# Designing a minibinder against a deazaflavin-dependent nitroreductase

The target is a deazaflavin-dependent nitroreductase from Actinomycetes, and the sequence used here may be one domain of the protein. Its binding site takes in the N-terminal helix, a methionine-rich loop, a short strand and the neighboring loop and helical surfaces.

Target sequence: MTTEQRNALNQQVIDQFREQGGTGPIGEMMHADRMVLLTHTGARTGTRRTTPMGFWRLDGDRVCVVASNMGAVHAPDWYHNVVAHPEVTVELGAERYAATAVPVTGAERDRLWAELLTAAPFFADHEKQAGRTIPLVELRRRP

The starting minibinder has 77 residues, with helices and a three-stranded sheet.

Starting design: MTPLEEIEELARRLYERASDYLRKKYADEGWDAKPKLELSFSSGSPSYLVELRDSDGNRKADEISEDELEEYIEKFQ

This is the structural model for those sequences.
């Protein structure tokens, strides 16, 4: 898949997510209920970009995203962007809110990672493939 | 065709071509693999889901990248 094809796909998914209020099926193979839209600022370019991605509610209701990049050696671009510019916008269901992207570290990360693996055990395989600790990022709502 | 229709058509073709590879890959670990016709955005890009069941009825899922499926297609054609 070329960059142009991926961008066009992501835009169609974003448009349908918003039209449906962040719930229900997108096409035959995707589900808006299982994703957020993350709007983040390019680390080098400063341009804003909206990326659809899967999310998990951990430790009750902490909304988290996983920078696994499918077990690749390098983290995804959105992760580098939120490290450089942690002020993000989150669209989750029908809500749109300002958030701070906070990488979870240390023992707290390990505890949340263990909880994540009960719901999504394939992330353990991704961590092995990557040969690195996969970042777990909390999207903290800003008042 | 829309971009969504294009990726869904590609996904169906990749699952069909990779089905023998997927069965063999997971059978060596004791899993009966069934491709799940679903796409995920776990890292901001589409990924392919596989449902796994063992002989005791335990279940788990795996995600497979497009690159991994293409590697199979290259090696076993």
């Amino acid at each position: 898949m070329t960059t142009e094809q991926r961008n066009a796909l992501n835009q169609q998914v974003i448009d349908q997510f918003r039209e449906q209020g962040g719930t229900g099926p997108i096409g035959e193979m995707m589900h808006a209920d299982r994703m957020v839209l993350l709007t983040h600022t390019g680390a080098r370019t400063g341009t804003r970009r909206t990326t659809p991605m899967g999310f998990w509610r951990l430790d009750g209701d902490r909304v988290c995203v996983v920078a696994s990049n499918m077990g690749a050696v390098h983290a995804p671009d959105w992760y580098h962007n939120v490290v450089a510019h942690p002020e993000v916008t989150v669209e989750l269901g029908a809500e749109r809110y300002a958030a701070t992207a906070v990488p979870v570290t240390g023992a707290e990360r390990d505890r949340l990672w263990a909880e994540l693996l009960t719901a999504a055990p394939f992330f353990a395989d991704h961590e092995k493939q990557a040969g690195r600790t996969i970042p777990l990022v909390e999207l903290r709502r800003r008042p | 065709m829309t971009p969504l229709e294009e990726i869904e058509e590609l996904a169906r073709r990749l699952y069909e071509r990779a089905s023998d590879y997927l069965r063999k890959k997971y059978a060596d670990e004791g899993w009966d693999a069934k491709p799940k016709l679903e796409l995920s955005f776990s890292s901001g890009s589409p990924s392919y889901l596989v449902e796994l069941r063992d002989s005791d009825g335990n279940r788990k899922a795996d995600e497979i990248s497009e690159d991994e499926l293409e590697e199979y297609i290259e090696k076993f054609q």

All structures and binding outcomes here are computational predictions, and none has been measured. Each variant is built on and compared with the baseline, the best design so far. Mutations always refer to the binder.

## Around the binder's sheet and first helix

The pair Lys60Arg and Glu63His is predicted to be harmless, leaving the design about level. Arg60 rests on target Pro121 as the lysine does. His63 keeps the glutamate's packing against target Met70 and Phe122 and adds a hydrogen bond to target His126, while binder Ser43 loses its bond to the backbone of target Asn69. Gain and loss may cancel, and the starting design remains the baseline.

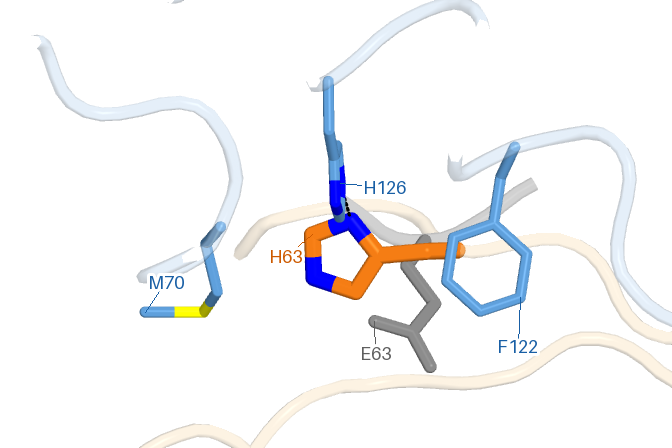
Glu63His beside target Met70, Phe122 and His126, with the old side chain gray, the new one orange and target residues blue. The close-ups each come from a single predicted structure, whose polar contacts are dashed; the text goes by what most predictions agree on, which may be fewer bonds.

Ser45Thr with Glu66Gln is also predicted to be harmless. Ser45 only grazes target Arg6, and Thr45 makes no stable contact. Gln66 settles against target Met1, where the glutamate has no consistent partner in this baseline. These small shifts at the rim bring no clear benefit, and neither mutation is kept.

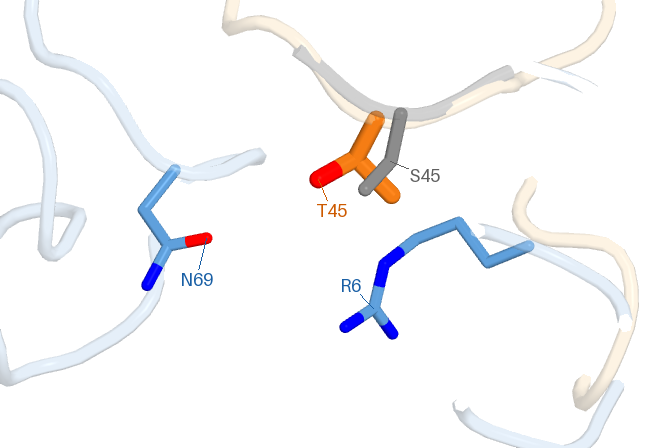
Ser45Thr with target Arg6 and Asn69.

Combining Glu8Arg and Ser42Ile is predicted to be harmful. The variant has no reliable binding pose, so only the old contacts offer clues. Binder Glu8 lies along target Gly27, Glu28 and Met29 and hydrogen-bonds to the backbone of the last two. Arginine would relieve the like-charge pairing with target Glu28, but cannot accept hydrogen bonds from backbone amides. Ser42 sits lightly against target Gly54, Val66 and Met70, where a branched isoleucine may not fit. Either mutation could be responsible.

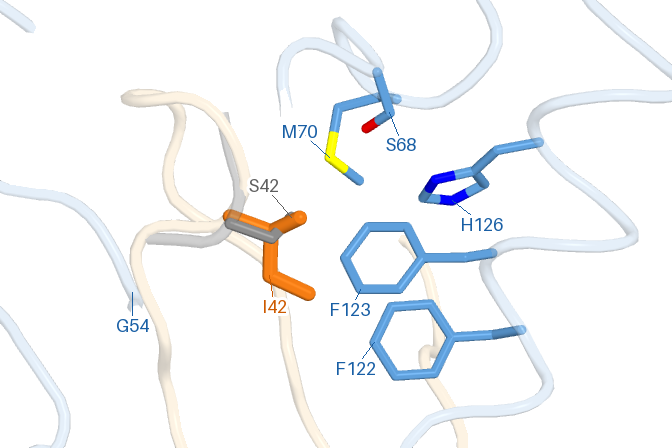
Ser42Ile among target Gly54, Ser68, Met70 and Phe122.

Leu4Asn together with Glu38Asp is likewise predicted to be harmful, again with no dependable pose. In the baseline, Leu4 fills a hydrophobic patch formed by target Leu9, Ile26 and Met30, and Glu38 forms a salt bridge with target Arg34. A polar asparagine probably suits that patch poorly, and the shorter aspartate may struggle to reach the arginine. The two effects cannot be separated here.

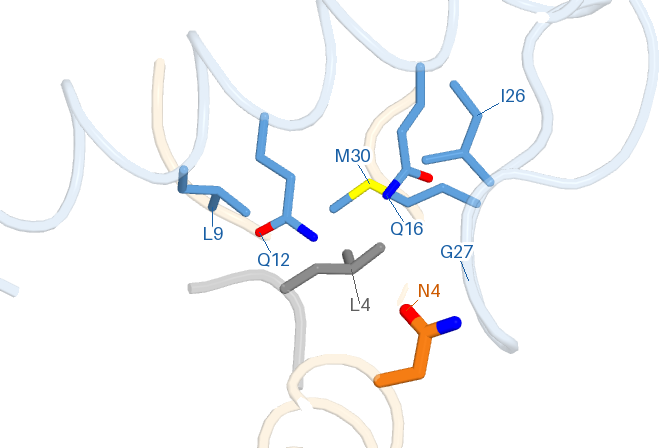
Leu4Asn, laid onto the earlier design's pose, near target Leu9, Gln12, Ile26 and Met30.

## The central pocket and the target's N-terminal helix

The variant with Phe41Tyr and Glu63Leu is predicted to be helpful and becomes the baseline. Tyr41, on the binder's first strand, retains the phenylalanine's packing on target Val13, Met30 and Pro52 and its backbone pairing with target Gly54. It gives up target Leu9, but reaches target Met53 and hydrogen-bonds to target Asn10. Leu63 touches the same target Met70 and Phe122 as the glutamate, now without placing a charge against them. Both changes make chemical sense, and neither can claim the gain alone.

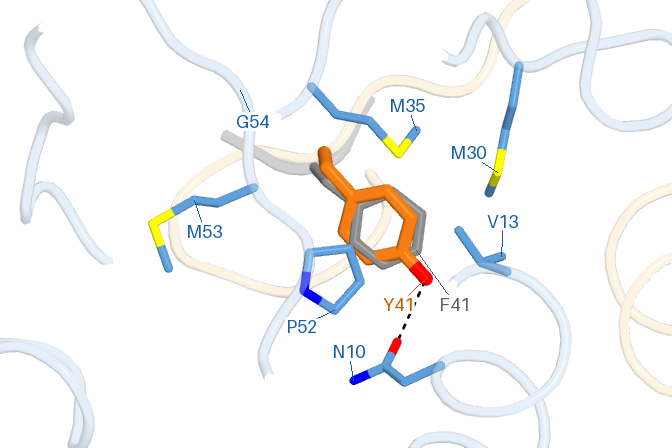
Phe41Tyr among target Asn10, Val13, Met30, Pro52 and Met53.

Pro3Met is predicted to be harmful. At the start of the binder's first helix, Pro3 fits against target Ala8 and Leu9. Methionine keeps Leu9 but trades Ala8 for target Gln5. The compact, rigid ring probably suits both this shallow surface and the helix's first turn better than a flexible chain, so proline stays.

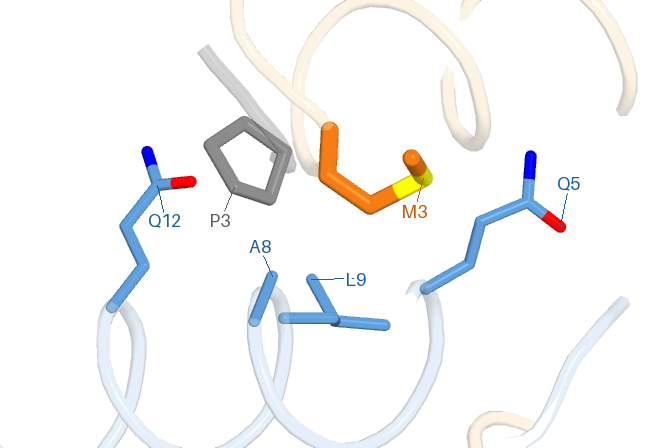
Pro3Met beside target Gln5, Ala8 and Leu9.

Together, Leu4Ile and Glu68Arg are predicted to be helpful, and both are carried forward. Ile4 preserves the backbone hydrogen bond to target Gln12 and the contact with target Met30, while its packing shifts from target Leu9 and Ile26 to Gln12 and Val13. Arg68, on the binder's second helix, just brushes target Gln129, whereas the glutamate has no stable contact. Binder Gly44 also gains a backbone hydrogen bond to target Asn10. A better seat against the target helix is a plausible explanation, though the arginine may contribute.

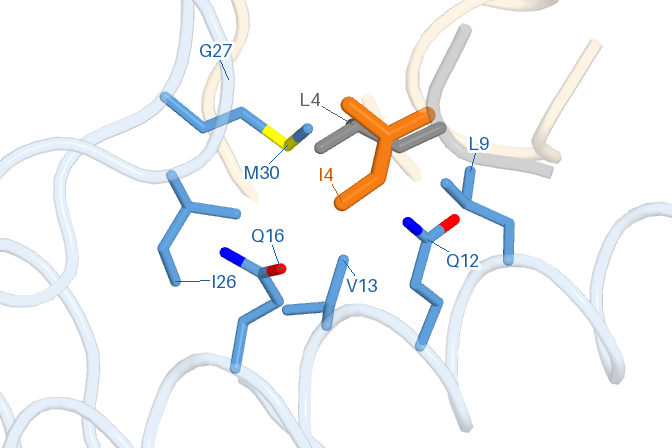
Leu4Ile near target Leu9, Gln12, Val13 and Met30.

For Pro46Trp, the predicted effect is harmful. Pro46, at the start of the binder's second strand, packs on target Leu9. Tryptophan extends further, reaching target Val13 and Met30 and hydrogen-bonding to target Asn10. But binder Tyr41 loses those same Val13 and Met30 contacts, and binder Gly44 loses its bond to Asn10. Despite some new packing by binder Tyr41 and Ser43 elsewhere, the large ring appears mainly to displace neighbors that already serve the pocket.

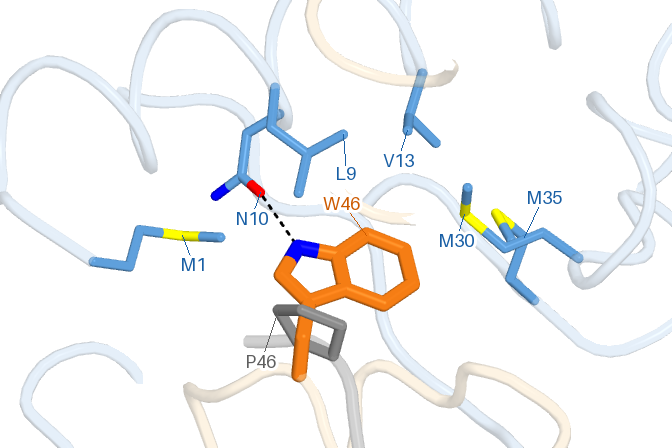
Pro46Trp with target Leu9, Asn10, Val13 and Met30.

The combination of Arg12Glu, Gly44Ala and Arg68Gln is predicted to be harmful. Binder Arg12 forms a salt bridge with target Glu28 and packs on target Met29, and glutamate replaces both interactions with a like-charge pairing. Gly44 hydrogen-bonds through its backbone to target Asn10 and Pro52, whereas Ala44 merely skims Asn10, perhaps because the loop needs glycine's flexibility. Gln68 stays as marginal as the arginine. Binder Tyr41 and Ser42 also lose packing on target Asn10 and Met70, respectively. The charge reversal and the loop change are both likely causes.

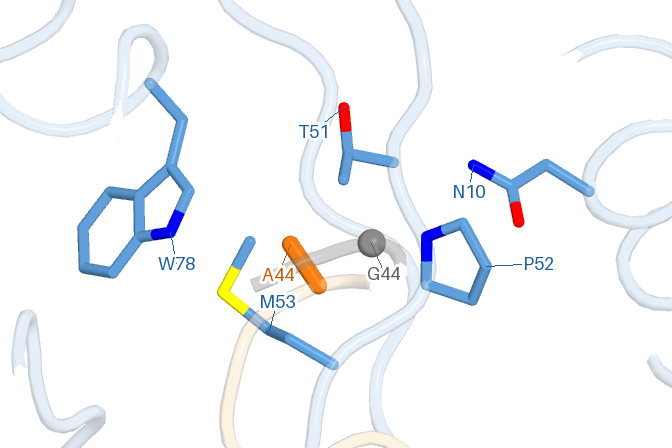
Gly44Ala beside target Asn10, Thr51 and Pro52.

Ile4His on its own is predicted to be very harmful, and no trustworthy pose emerges. Isoleucine packs against target Gln12, Val13 and Met30, a largely nonpolar setting in which a flat, polar imidazole probably fits badly. With the earlier asparagine variant, this suggests that position 4 needs an aliphatic side chain.

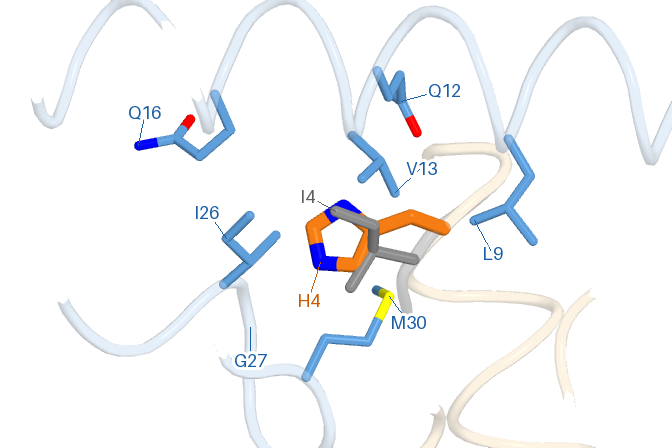
Ile4His near target Leu9, Gln12, Val13 and Met30.

## The target's methionines and the loops around them

Leu39Glu is predicted to be very harmful. Binder Leu39 packs on target Met29 and Met30 and pairs its backbone with that of Met29. Glutamate still touches both methionines, but the backbone hydrogen bond disappears. Binder Tyr41 also loses packing on target Asn10 and Met53, and binder Ser43 on target Pro76. A carboxylate against these hydrophobic residues is probably costly to strip of water and seems to unsettle the whole strand.

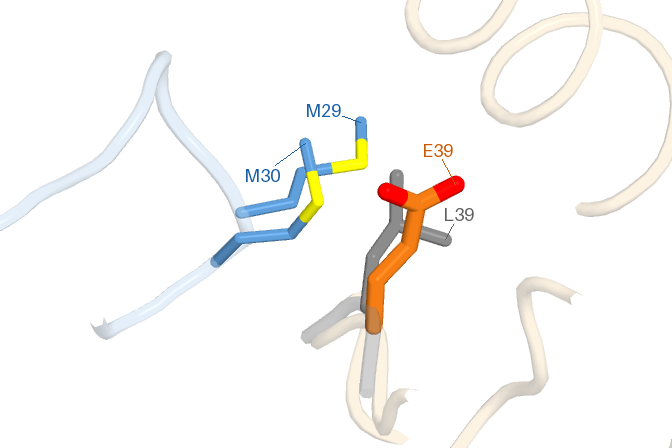
Leu39Glu against target Met29 and Met30.

Ser43Asp is predicted to be helpful and joins the baseline. In this binder loop, the serine now only packs on target Pro76. Aspartate keeps that contact and adds hydrogen bonds to target Trp78 and the backbone of target Asn69. Binder Leu39 loses its contact with target Met30, but the trade is favorable overall. The carboxylate likely works here because the target offers hydrogen-bond donors within reach.

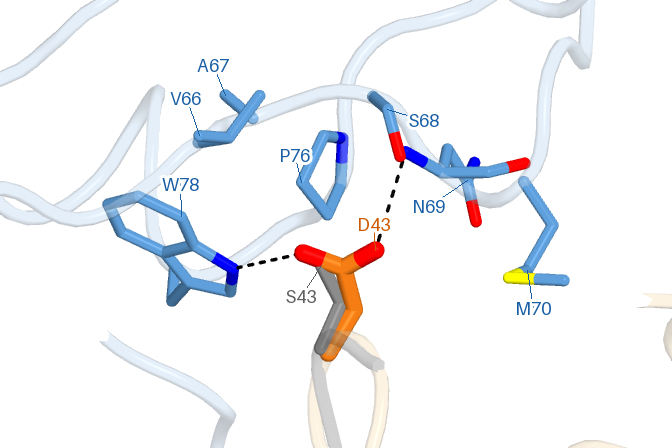
Ser43Asp with target Asn69, Pro76 and Trp78.

The prediction for Ile7Ala is helpful, and the alanine is kept. Ile7, on the binder's first helix, touches target Met1 and Leu9, while alanine retains only Leu9. Around it, binder Ile4 gains target Leu9 and binder Leu10 gains target Met1, as binder Pro46 lets go of Met1. Removing bulk may allow the binder helix to settle more comfortably against the target.

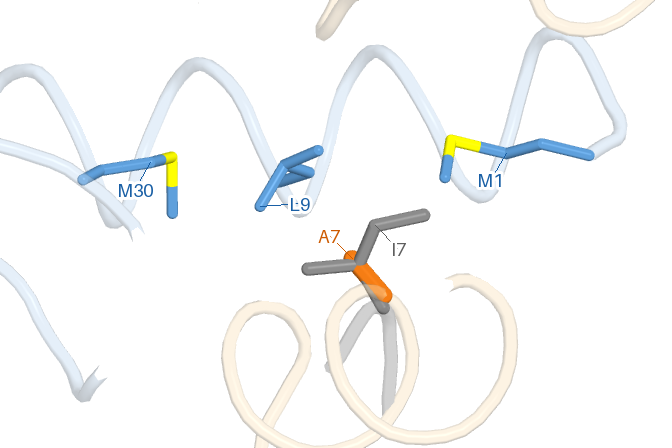
Ile7Ala near target Met1, Leu9 and Met30.

Taken together, Glu8Ser, Ala11Lys and Ile64Glu are predicted to be very harmful, leaving no convincing pose. Serine is probably too short to reproduce Glu8's hydrogen bonds to the backbone of target Glu28 and Met29. Lysine puts a long, charged chain where Ala11 fits against target Met29. Ile64 has only a glancing contact with target Met70, but glutamate there might disturb the binder's own fold. No single mutation can be blamed, although both variants that replace Glu8 fare badly.

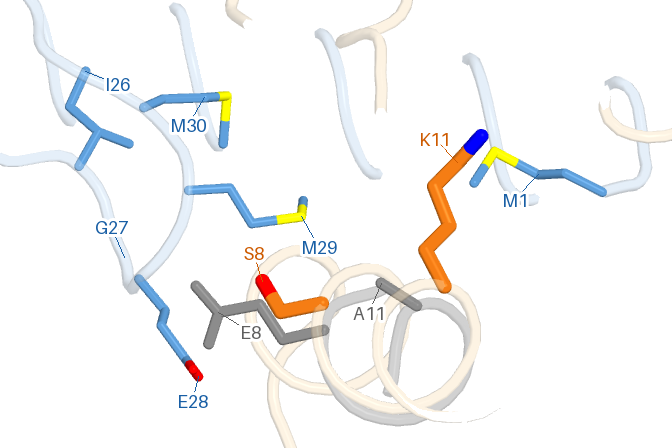
Glu8Ser and Ala11Lys beside target Gly27, Glu28 and Met29.

## The pocket around binder position 41

Tyr41Met is predicted to be harmful. Methionine keeps the backbone pairing with target Gly54 and packs on target Met30, Met35 and Pro52. It loses the tyrosine's hydrogen bond to target Asn10 and its packing on Asn10, Val13 and Met53, and binder Ile4 slips off target Leu9. Hydrophobicity alone seems insufficient for a pocket that takes a broad ring with a polar tip.

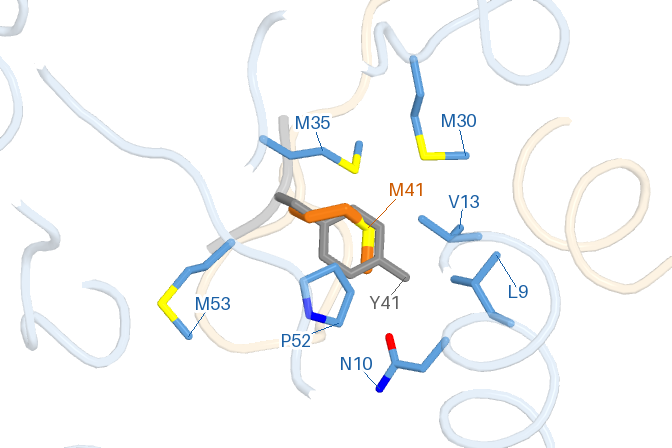
Tyr41Met among target Asn10, Val13, Met30, Met35 and Pro52.

With Tyr41Ser, the predicted effect is very harmful. Serine touches only target Pro52, and even the backbone bond to target Gly54 is gone. Binder Ser42 and Asp43 lose packing on target Met70 and Trp78, respectively, and new contacts from binder Leu39 and Pro46 do not compensate. A hydroxyl is apparently of little use without the ring that fills the pocket and carries it to target Asn10.

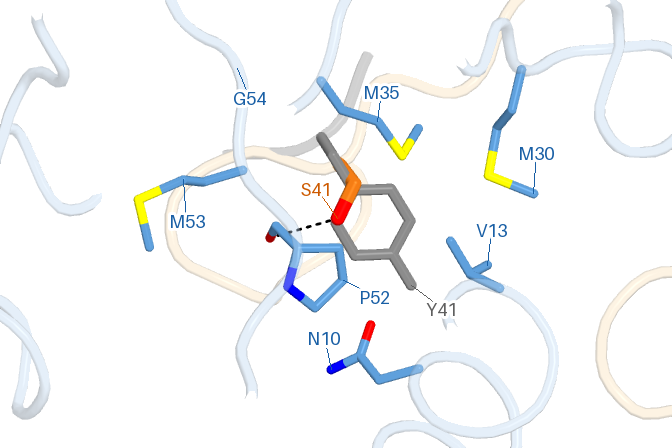
Tyr41Ser with target Asn10, Val13, Met30, Pro52 and Gly54.

## The periphery and the binder's strands

Asp28Ala is predicted to be harmless. Neither side chain at this position on the binder's first helix makes a lasting contact with the target, which fits the essentially unchanged outcome. The baseline keeps aspartate.

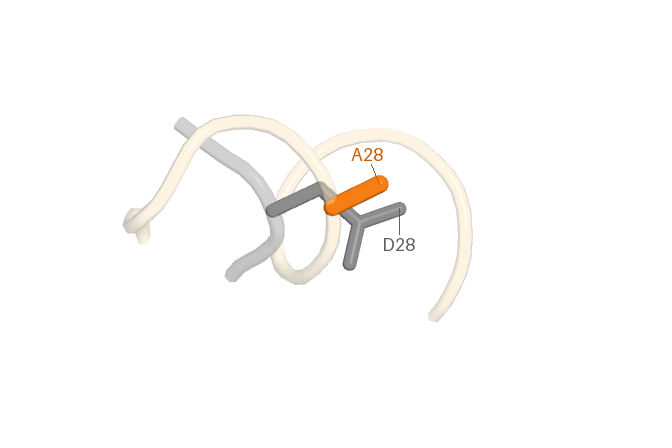
Asp28Ala, with no target residue close enough to be drawn.

Glu66Thr is predicted to be very harmful. In the current baseline, Glu66 on the binder's second helix packs on target Met1 and hydrogen-bonds to its backbone. Threonine makes neither contact. Binder Leu10 also loses target Met1, binder Ile4 loses target Leu9, and binder Tyr41 loses target Met53. The earlier glutamine variant, made on a different baseline, still reaches Met1 and is tolerated, so side-chain length may matter more than charge in holding the target's N-terminus.

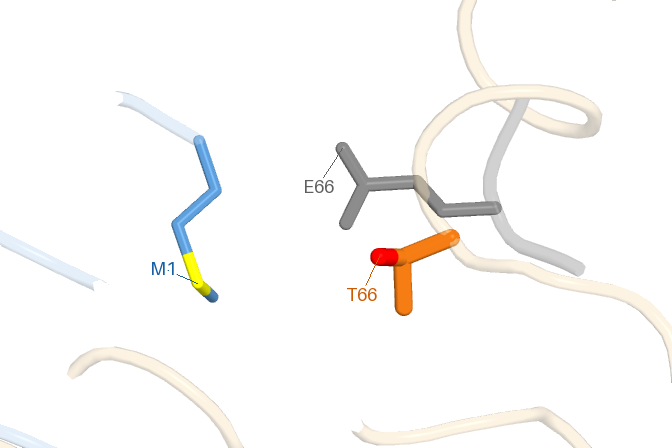
Glu66Thr near target Met1.

The variant combining Leu39Ile, Ser47Val and Glu51Phe is predicted to be helpful and is adopted. Ile39 keeps the backbone pairing and packing with target Met29 and regains target Met30. Val47 offers target Met70 a nonpolar partner in place of serine. Phe51 only brushes target Arg34, where the glutamate has no stable contact. Binder Glu38 gains a hydrogen bond to target His31, and binder Pro46 gains target Met1 and Arg6, while Tyr41 loses target Met30. All three new residues favor strands, so a firmer sheet may add to the improved packing, but their individual shares are unknown.

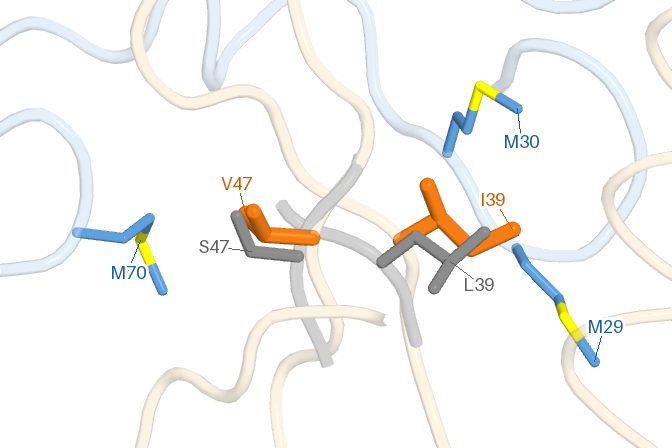
Leu39Ile and Ser47Val with target Met29, Met30 and Met70.

## What this target wants from a binder

The best design carries Leu4Ile, Ile7Ala, Leu39Ile, Phe41Tyr, Ser43Asp, Ser47Val, Glu51Phe, Glu63Leu and Glu68Arg. It is predicted to bind far better than the starting design, with a confidently modelled interface.

Final design: MTPIEEAEELARRLYERASDYLRKKYADEGWDAKPKLEISYSDGSPVYLVFLRDSDGNRKADLISEDRLEEYIEKFQ

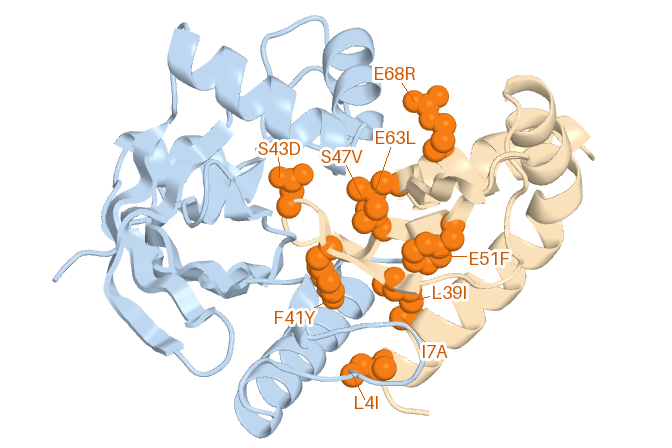
The whole final complex, with the target pale blue, the binder pale orange and side chains that differ from the start shown as orange spheres.

The predictions favor an interface centered on the binder's first strand and the loop after it. Position 41 does best with tyrosine, which fills the pocket around target Val13, Pro52 and Met53 and bonds to target Asn10. Position 39 suits an aliphatic residue against target Met29 and Met30, and aspartate at 43 meets target Trp78 and the Asn69 backbone. Backbone hydrogen bonds from binder Ile39, Tyr41 and Gly44 hold this segment in place.

Along the first helix, the predictions favor proline at 3, an aliphatic residue at 4 and a small one at 7, all facing the target's N-terminal helix. Position 66 appears to need enough length to reach target Met1. Support is less direct, coming only from combined mutations, for keeping Glu8, Ala11, Arg12, Glu38, Ser42 and Gly44, and for nonpolar residues at 47 and 63 against target Met70.

The changes to avoid, on these predictions, are a polar residue at 4, a carboxylate at 39, loss of the ring at 41, a short side chain at 66, and bulk at 46 that competes with Tyr41. Added contacts seem to pay only when they leave the neighboring ones largely intact.